# A helical minibinder against a DUF1059 protein

A proline sat at the start of a target helix, its nonpolar ring exposed at a site otherwise rich in charged side chains. The target was a DUF1059 domain-containing protein from Propylenella binzhouense, and facing it was a minibinder of 73 residues.

The target sequence: MAVRRRLPQKGCIGSENGPVRHANPTREADMKRIQCGQLVPGCTFKAQAETDEDVLLMEARHAREAHGIEVTPRFIDRAKTRITEVNPEGQQARG

The starting binder: MYRRFRRLLKSPRFRRKFERRAEKKPEYAEAFRGMGFKSAYSAAQDVVKKGAKKDPELGSEVMALFVNAVLDQ

Computed backbone of the complex, before any changes:
Amino acid sequence: MAVRRRLPQKGCIGSENGPVRHANPTREADMKRIQCGQLVPGCTFKAQAETDEDVLLMEARHAREAHGIEVTPRFIDRAKTRITEVNPEGQQARG
Amino acid sequence: MYRRFRRLLKSPRFRRKFERRAEKKPEYAEAFRGMGFKSAYSAAQDVVKKGAKKDPELGSEVMALFVNAVLDQ
Repeated sequence: MAVRRRLPQKGCIGSENGPVRHANPTREADMKRIQCGQLVPGCTFKAQAETDEDVLLMEARHAREAHGIEVTPRFIDRAKTRITEVNPEGQQARG
Repeated sequence: MYRRFRRLLKSPRFRRKFERRAEKKPEYAEAFRGMGFKSAYSAAQDVVKKGAKKDPELGSEVMALFVNAVLDQ
């Protein structure tokens, strides 16, 4: 069974007003987030910053101090796959 | 891309720390030389300019070195 994330399709005649896409450069203010619990089960530490490099620095510092984890190229590869984008406006409908 | 690391590479103090850390681990020198770079600094400049997606292995090696250089103050 393959589980994959799909973006909405494009290429219709009319402009499709689907989910937000990064086709418009004026909307590049998204933040990046990492959850340490996805790398170390049970940990509740989370980091958020404007760039992947800043998020990785925050997570790497935490991982060394809290878990004694060595920052290797393998660690970097694993952490990079867990970075997600978050909307800076907070997608909380009530908020 | 990599705005923080690009800025750090302009700092002579950080550059020296970065090179010293790369010198302590011969596997970095061997990897960078095998990819045609004279130094860890040259490899880092390439990654910052081209981005890690062009060469993910180089990118991961350089990023690990950057992170450790920053954290080991």

Every structure here was computed, and every outcome came from comparing predicted interfaces rather than from measurement.

Our proline was the target's P73. Beside it ran a hydrophobic strip of L56, L57, A60, V71 and I76, bordered by the acids E53, D54, E70 and D77 and the bases R61, R64 and K80. The binder laid its fifth helix along that strip, while its first helix met the target's E53 and D54. In each round, a script made one or more replacements in the running best, which at first was this starting design.

## The hydrophobic strip and its surroundings

We began with R4N, F5Y, M63Y and L71Y. When these were modeled, the complex was severely destabilized. The binder could no longer be placed reliably, so we had only the old contacts to go on: R4 had paired with the target's D54, F5 had leaned on its E53, and M63 and L71 had covered parts of the strip. Lost charge or added bulk could have been responsible.

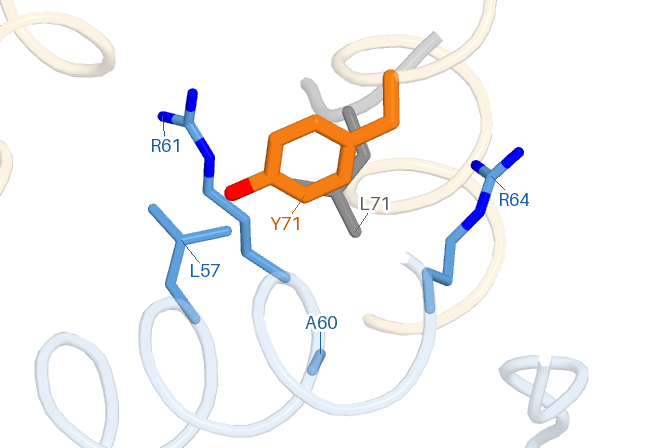
L71Y beside target L57, A60, R61 and R64, with the old side chain gray, the new one orange and target residues blue. Each close-up shows one of several predicted models, with close polar atoms joined by dashes; the description keeps to bonds found in a majority of the models.

Round two brought A29L, in the binder's third helix, and this variant was expected to bind more weakly than the running best. Neither side chain kept any contact with the target, so the interface offered no explanation.

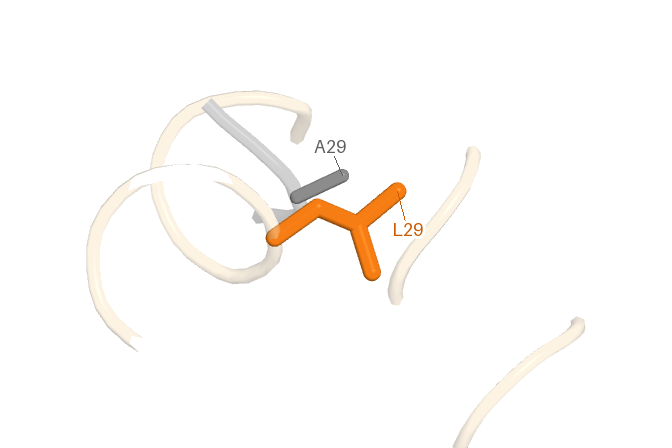
A29L, with the old binder laid onto the new pose and no target residue close enough to draw.

Round three combined R3Y, R4V, M63D and L71F, and the verdict against the target was a predicted loss in affinity. Binder positions 3 and 4 gave up their backbone hydrogen bonds to the target's E53, and the salt bridge to its D54 went too. The new aspartate paired with target K80, and the phenylalanine kept the leucine's neighbors, but binder D72 parted from target R64. The lost polar links may have outweighed the gains, though no single replacement could be blamed.

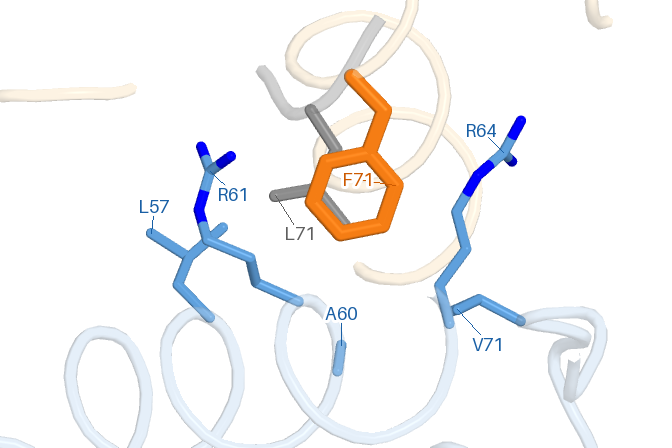
L71F among target L57, A60, R61, R64 and V71.

Round four tried R3L, F5M, A64K and N68P. On this prediction, they would have made binding weaker. Binder positions 3 and 5 let go of the target's E53. The lysine found a salt bridge with target D77, but the proline only grazed target V71, whose backbone the asparagine had hydrogen-bonded. Proline also tends to distort a helix, which made it one suspect among several.

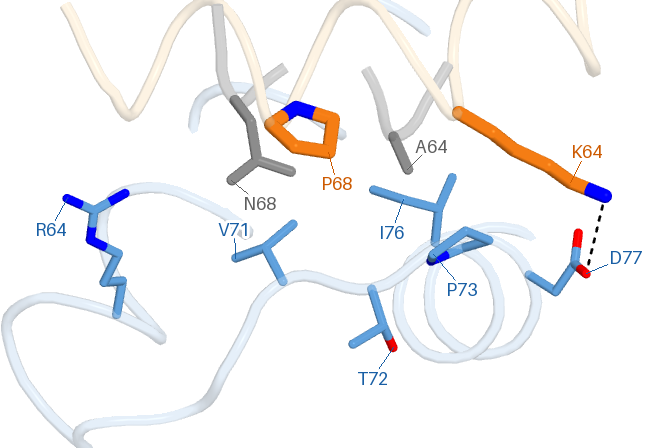
A64K and N68P with target V71, T72, P73, I76 and D77.

In round five, introducing R21E, F66Y, V67I and D72N was predicted to raise the binder's affinity, and this design became the running best. The tyrosine packed against the target's E53 and hydrogen-bonded to it, where phenylalanine had made no lasting contact. Isoleucine, one carbon larger than valine, kept target L57 and V71 and also reached L56 and A60. The asparagine held target R64 by a hydrogen bond in place of a salt bridge, while binder position 21 stayed out of contact. Fuller coverage of the strip was a plausible cause, but the four changes came together.

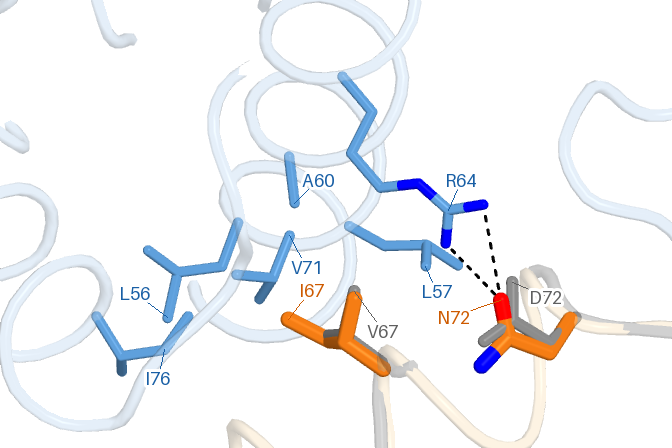
V67I and D72N near target L56, L57, A60, R64 and V71, with the old binder laid onto the new pose.

When K17A was modeled in round six, the complex was stabilized, and the alanine was carried forward. Neither residue at this position in the binder's second helix engaged the target, and binder S60 actually lost its contacts with target I76 and K80. Alanine may have favored the helix, but the contacts did not account for the gain.

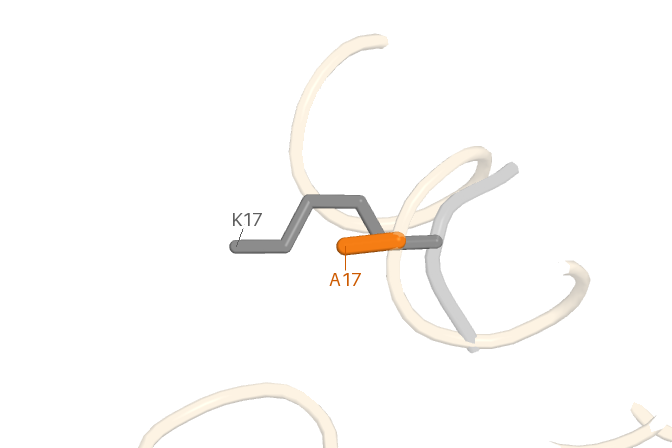
K17A, with no target residue close enough to draw.

Round seven's variant, L71A, was expected to show weaker binding than the running best. Near the end of the fifth helix, the leucine had spanned the target's L57, A60, R61 and R64; alanine reached only R64. Remember that arginine carries its charge on a hydrocarbon stalk, so this patch was greasier than its sequence suggested. A methyl group was presumably too small to cover it.

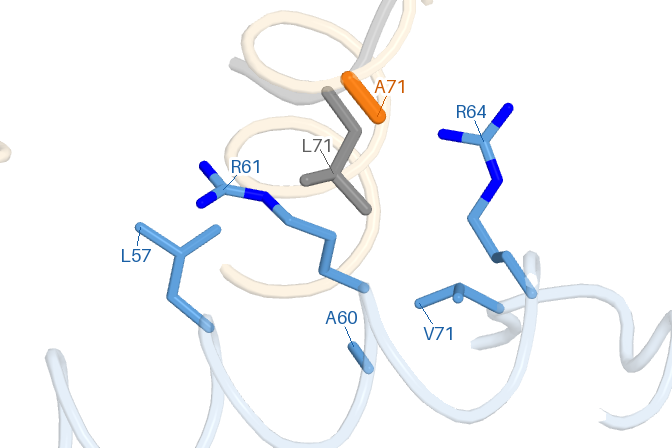
L71A facing target L57, A60, R61, R64 and V71.

## The acidic rim

Round eight set Y2F against the target, with no appreciable change in computed affinity, so the tyrosine stayed. At the binder's N-terminal tip, either ring merely brushed the target's E53, apparently leaving the hydroxyl little to do.

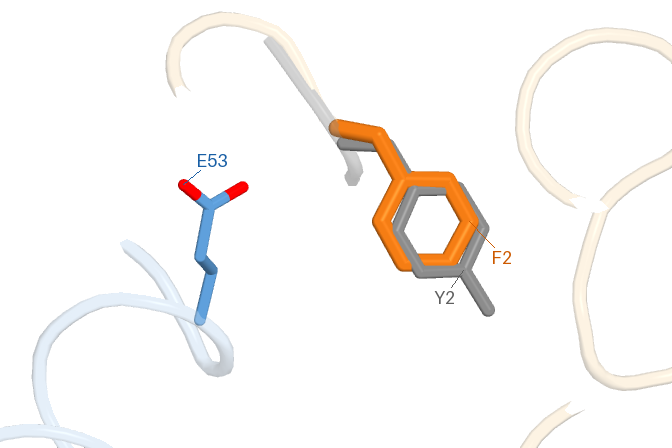
Y2F next to target E53.

Round nine made F5M, K25R, Y28R and Y66P, which on this prediction would have made binding far weaker. In the running best, F5 and Y66 had hydrogen-bonded to the target's E53, K25 had paired with its E70, and Y28 had rested on its P73. The variant settled into no trustworthy arrangement. A proline within the fifth helix might have upset the main binding surface, although that was not tested alone.

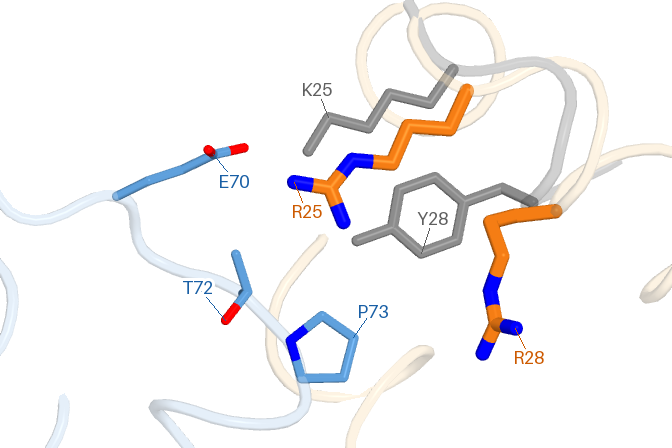
Y28R and K25R near target E70, T72 and P73, with the variant laid onto the earlier design's pose.

Introducing K25F into a binder loop in round ten left the predicted affinity about where it was, and the replacement was not kept. The salt bridge with the target's E70 disappeared, and the phenylalanine found no partner. Meanwhile binder M1 met target D52, and binder R4 regained a backbone hydrogen bond to target E53. Either these compensated, or the bridge was worth little, as is common for ion pairs exposed to water.

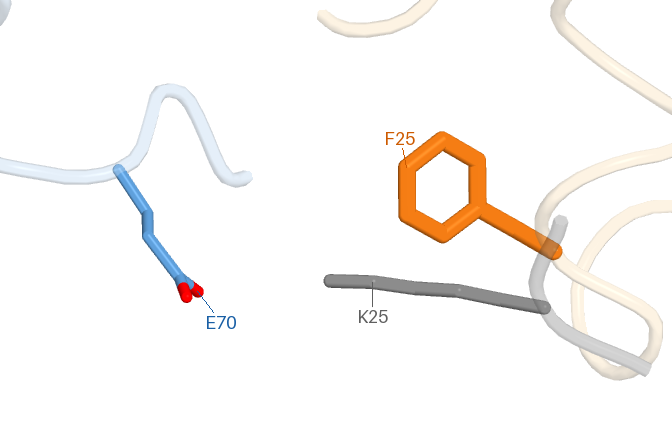
K25F next to target E70.

Round eleven brought R4N, A64R, Y66T and L71F, and the modeled complex was greatly destabilized. The old residues had touched the site from end to end: R4 at the target's D54, Y66 at its E53, A64 at its T72 and P73, and L71 on the strip. With the variant's placement too uncertain to read, the damage could not be apportioned.

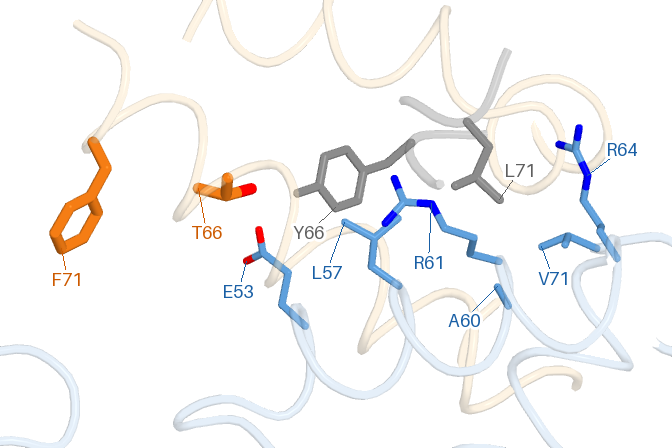
L71F and Y66T near target E53, L57, A60, R61 and R64, with the variant laid onto the earlier design's pose.

## Around the target's proline and across the site

The E61M variant of round twelve was expected to bind more strongly than the running best, and it took over that role. Both side chains lay against the target's P73, and elsewhere binder R4 picked up its backbone hydrogen bond to target E53. Why might the same partner prefer methionine? A proline ring offers nothing to a carboxylate, so a nonpolar side chain probably covered it at less cost, while also removing negative charge near an acidic rim.

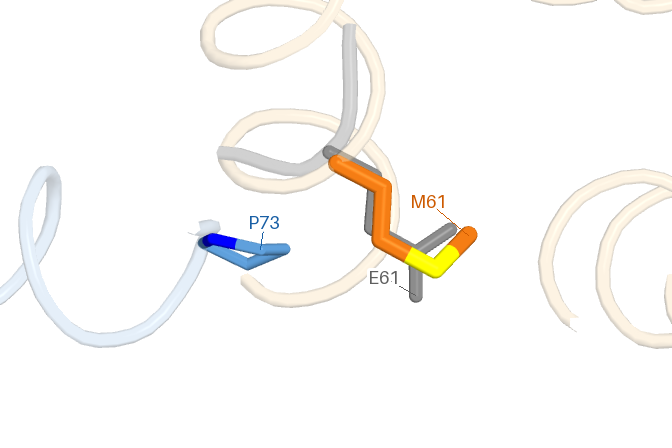
E61M against target P73.

Round thirteen assessed F5L, Y28F, M61F and M63A against the target, and returned a loss in predicted affinity. Both new phenylalanines stayed on the target's P73. However, binder position 5 lost its backbone hydrogen bond to target E53, and the alanine scarcely reached target I76, which methionine had covered. Those thinned contacts were the likelier causes.

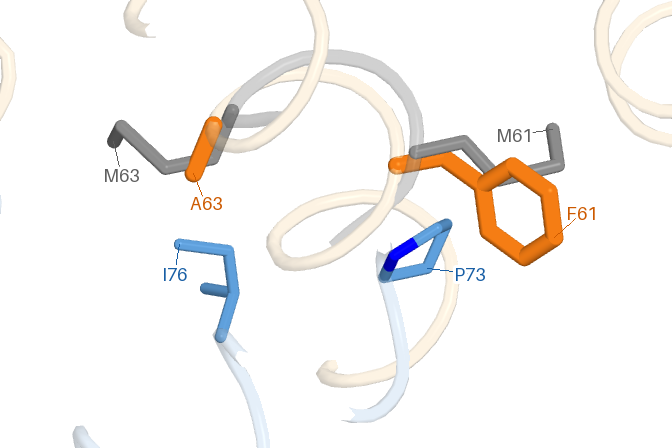
M63A and M61F with target P73 and I76.

Round fourteen tried Y66S, which on this prediction would have made binding about the same, so the running best stood. Serine lost the tyrosine's hydrogen bond and packing with the target's E53. Binder F5 switched from hydrogen bonding to packing there, and binder M63 reached target L56. The tyrosine's contacts thus looked dispensable, perhaps because its neighbors could adjust.

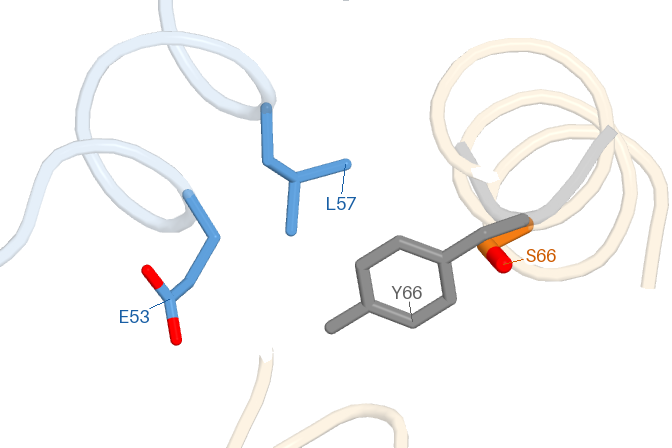
Y66S beside target E53 and L57.

In round fifteen, introducing M61F alone roughly preserved the computed affinity, and methionine was retained. The ring rested on the target's P73 just as methionine had, suggesting that either nonpolar side chain would serve. It also implied that the loss in round thirteen came from the other replacements, or from their combination.

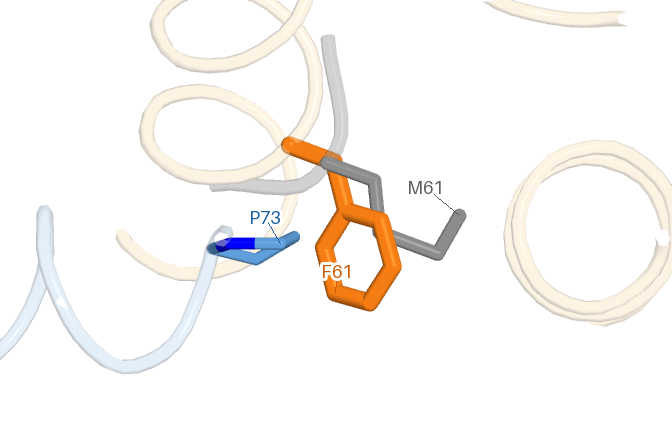
M61F against target P73.

When A64W was modeled in round sixteen, the complex was sharply destabilized. Alanine had sat against the target's T72 and P73. Tryptophan kept both, added target I76 and hydrogen-bonded to the backbone of target V71. But further away, binder R4 and F5 lost their backbone hydrogen bonds to target E53, and binder K25 separated from target E70. The large ring probably shifted the whole binder, so that extra local contacts came with a poorer overall fit.

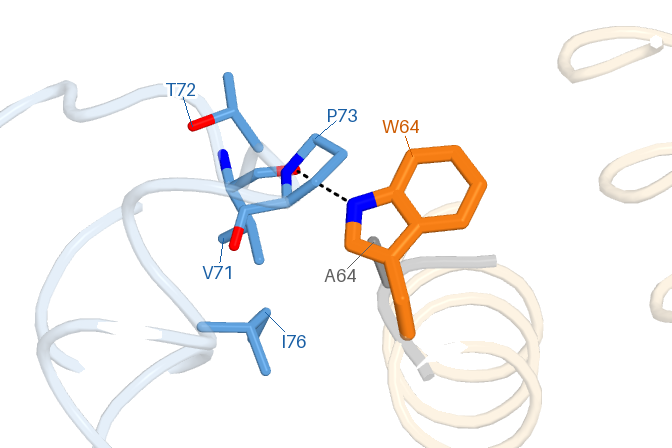
A64W among target V71, T72, P73 and I76.

Round seventeen's variant carried Y2L, R4K, M63K and N72Q, and was expected to bind more weakly than the running best. Binder position 2 remained marginal. Binder K4 kept the salt bridge to target D54 but lacked arginine's links to target E53, and the glutamine lost the hydrogen bond to target R64. Binder K63 still lay on target I76, but brought a positive charge close to target K80. Repulsion and lost bonds may both have contributed.

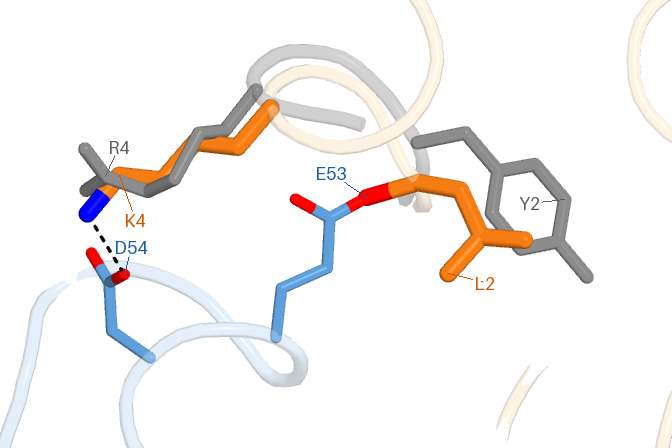
R4K and Y2L with target E53 and D54.

## The interface as a whole

The overall best was the design from round twelve, carrying K17A, R21E, E61M, F66Y, V67I and D72N. It was predicted to bind far better than the start, with a confidently modeled interface.

Its sequence: MYRRFRRLLKSPRFRRAFEREAEKKPEYAEAFRGMGFKSAYSAAQDVVKKGAKKDPELGSMVMALYINAVLNQ

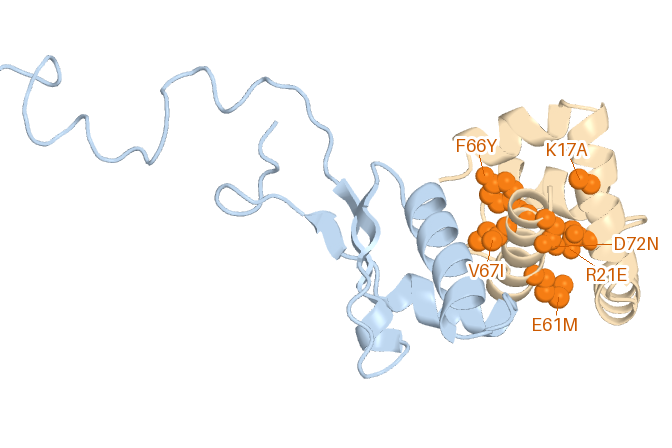
The final complex, with the target pale blue, the binder pale orange and side chains that differ from the start as orange spheres.

So what did this target want? The predictions favored a helix with nonpolar side chains sized to the strip. The clearest cases were leucine at binder position 71, long enough to span the target from L57 to R64; methionine or phenylalanine at binder position 61, over the target's P73; and a small alanine at binder position 64. Binder M63 and I67 filled out that face, though neither position was ever changed alone.

Around this core, the favored design kept binder R4 at the target's E53 and D54, binder N68 at the backbone of its V71, and binder N72 at its R64, with support only from grouped replacements. Binder positions 2, 25 and 66 each tolerated a change, while positions 17 and 29 mattered without touching the target, both favoring alanine.

The predictions argued against bulk at binder position 64, trimming position 71 to alanine, and an acid at position 61. More tentatively, they disfavored charge at binder position 63, the loss of R4, and proline within the helix that lay along the strip.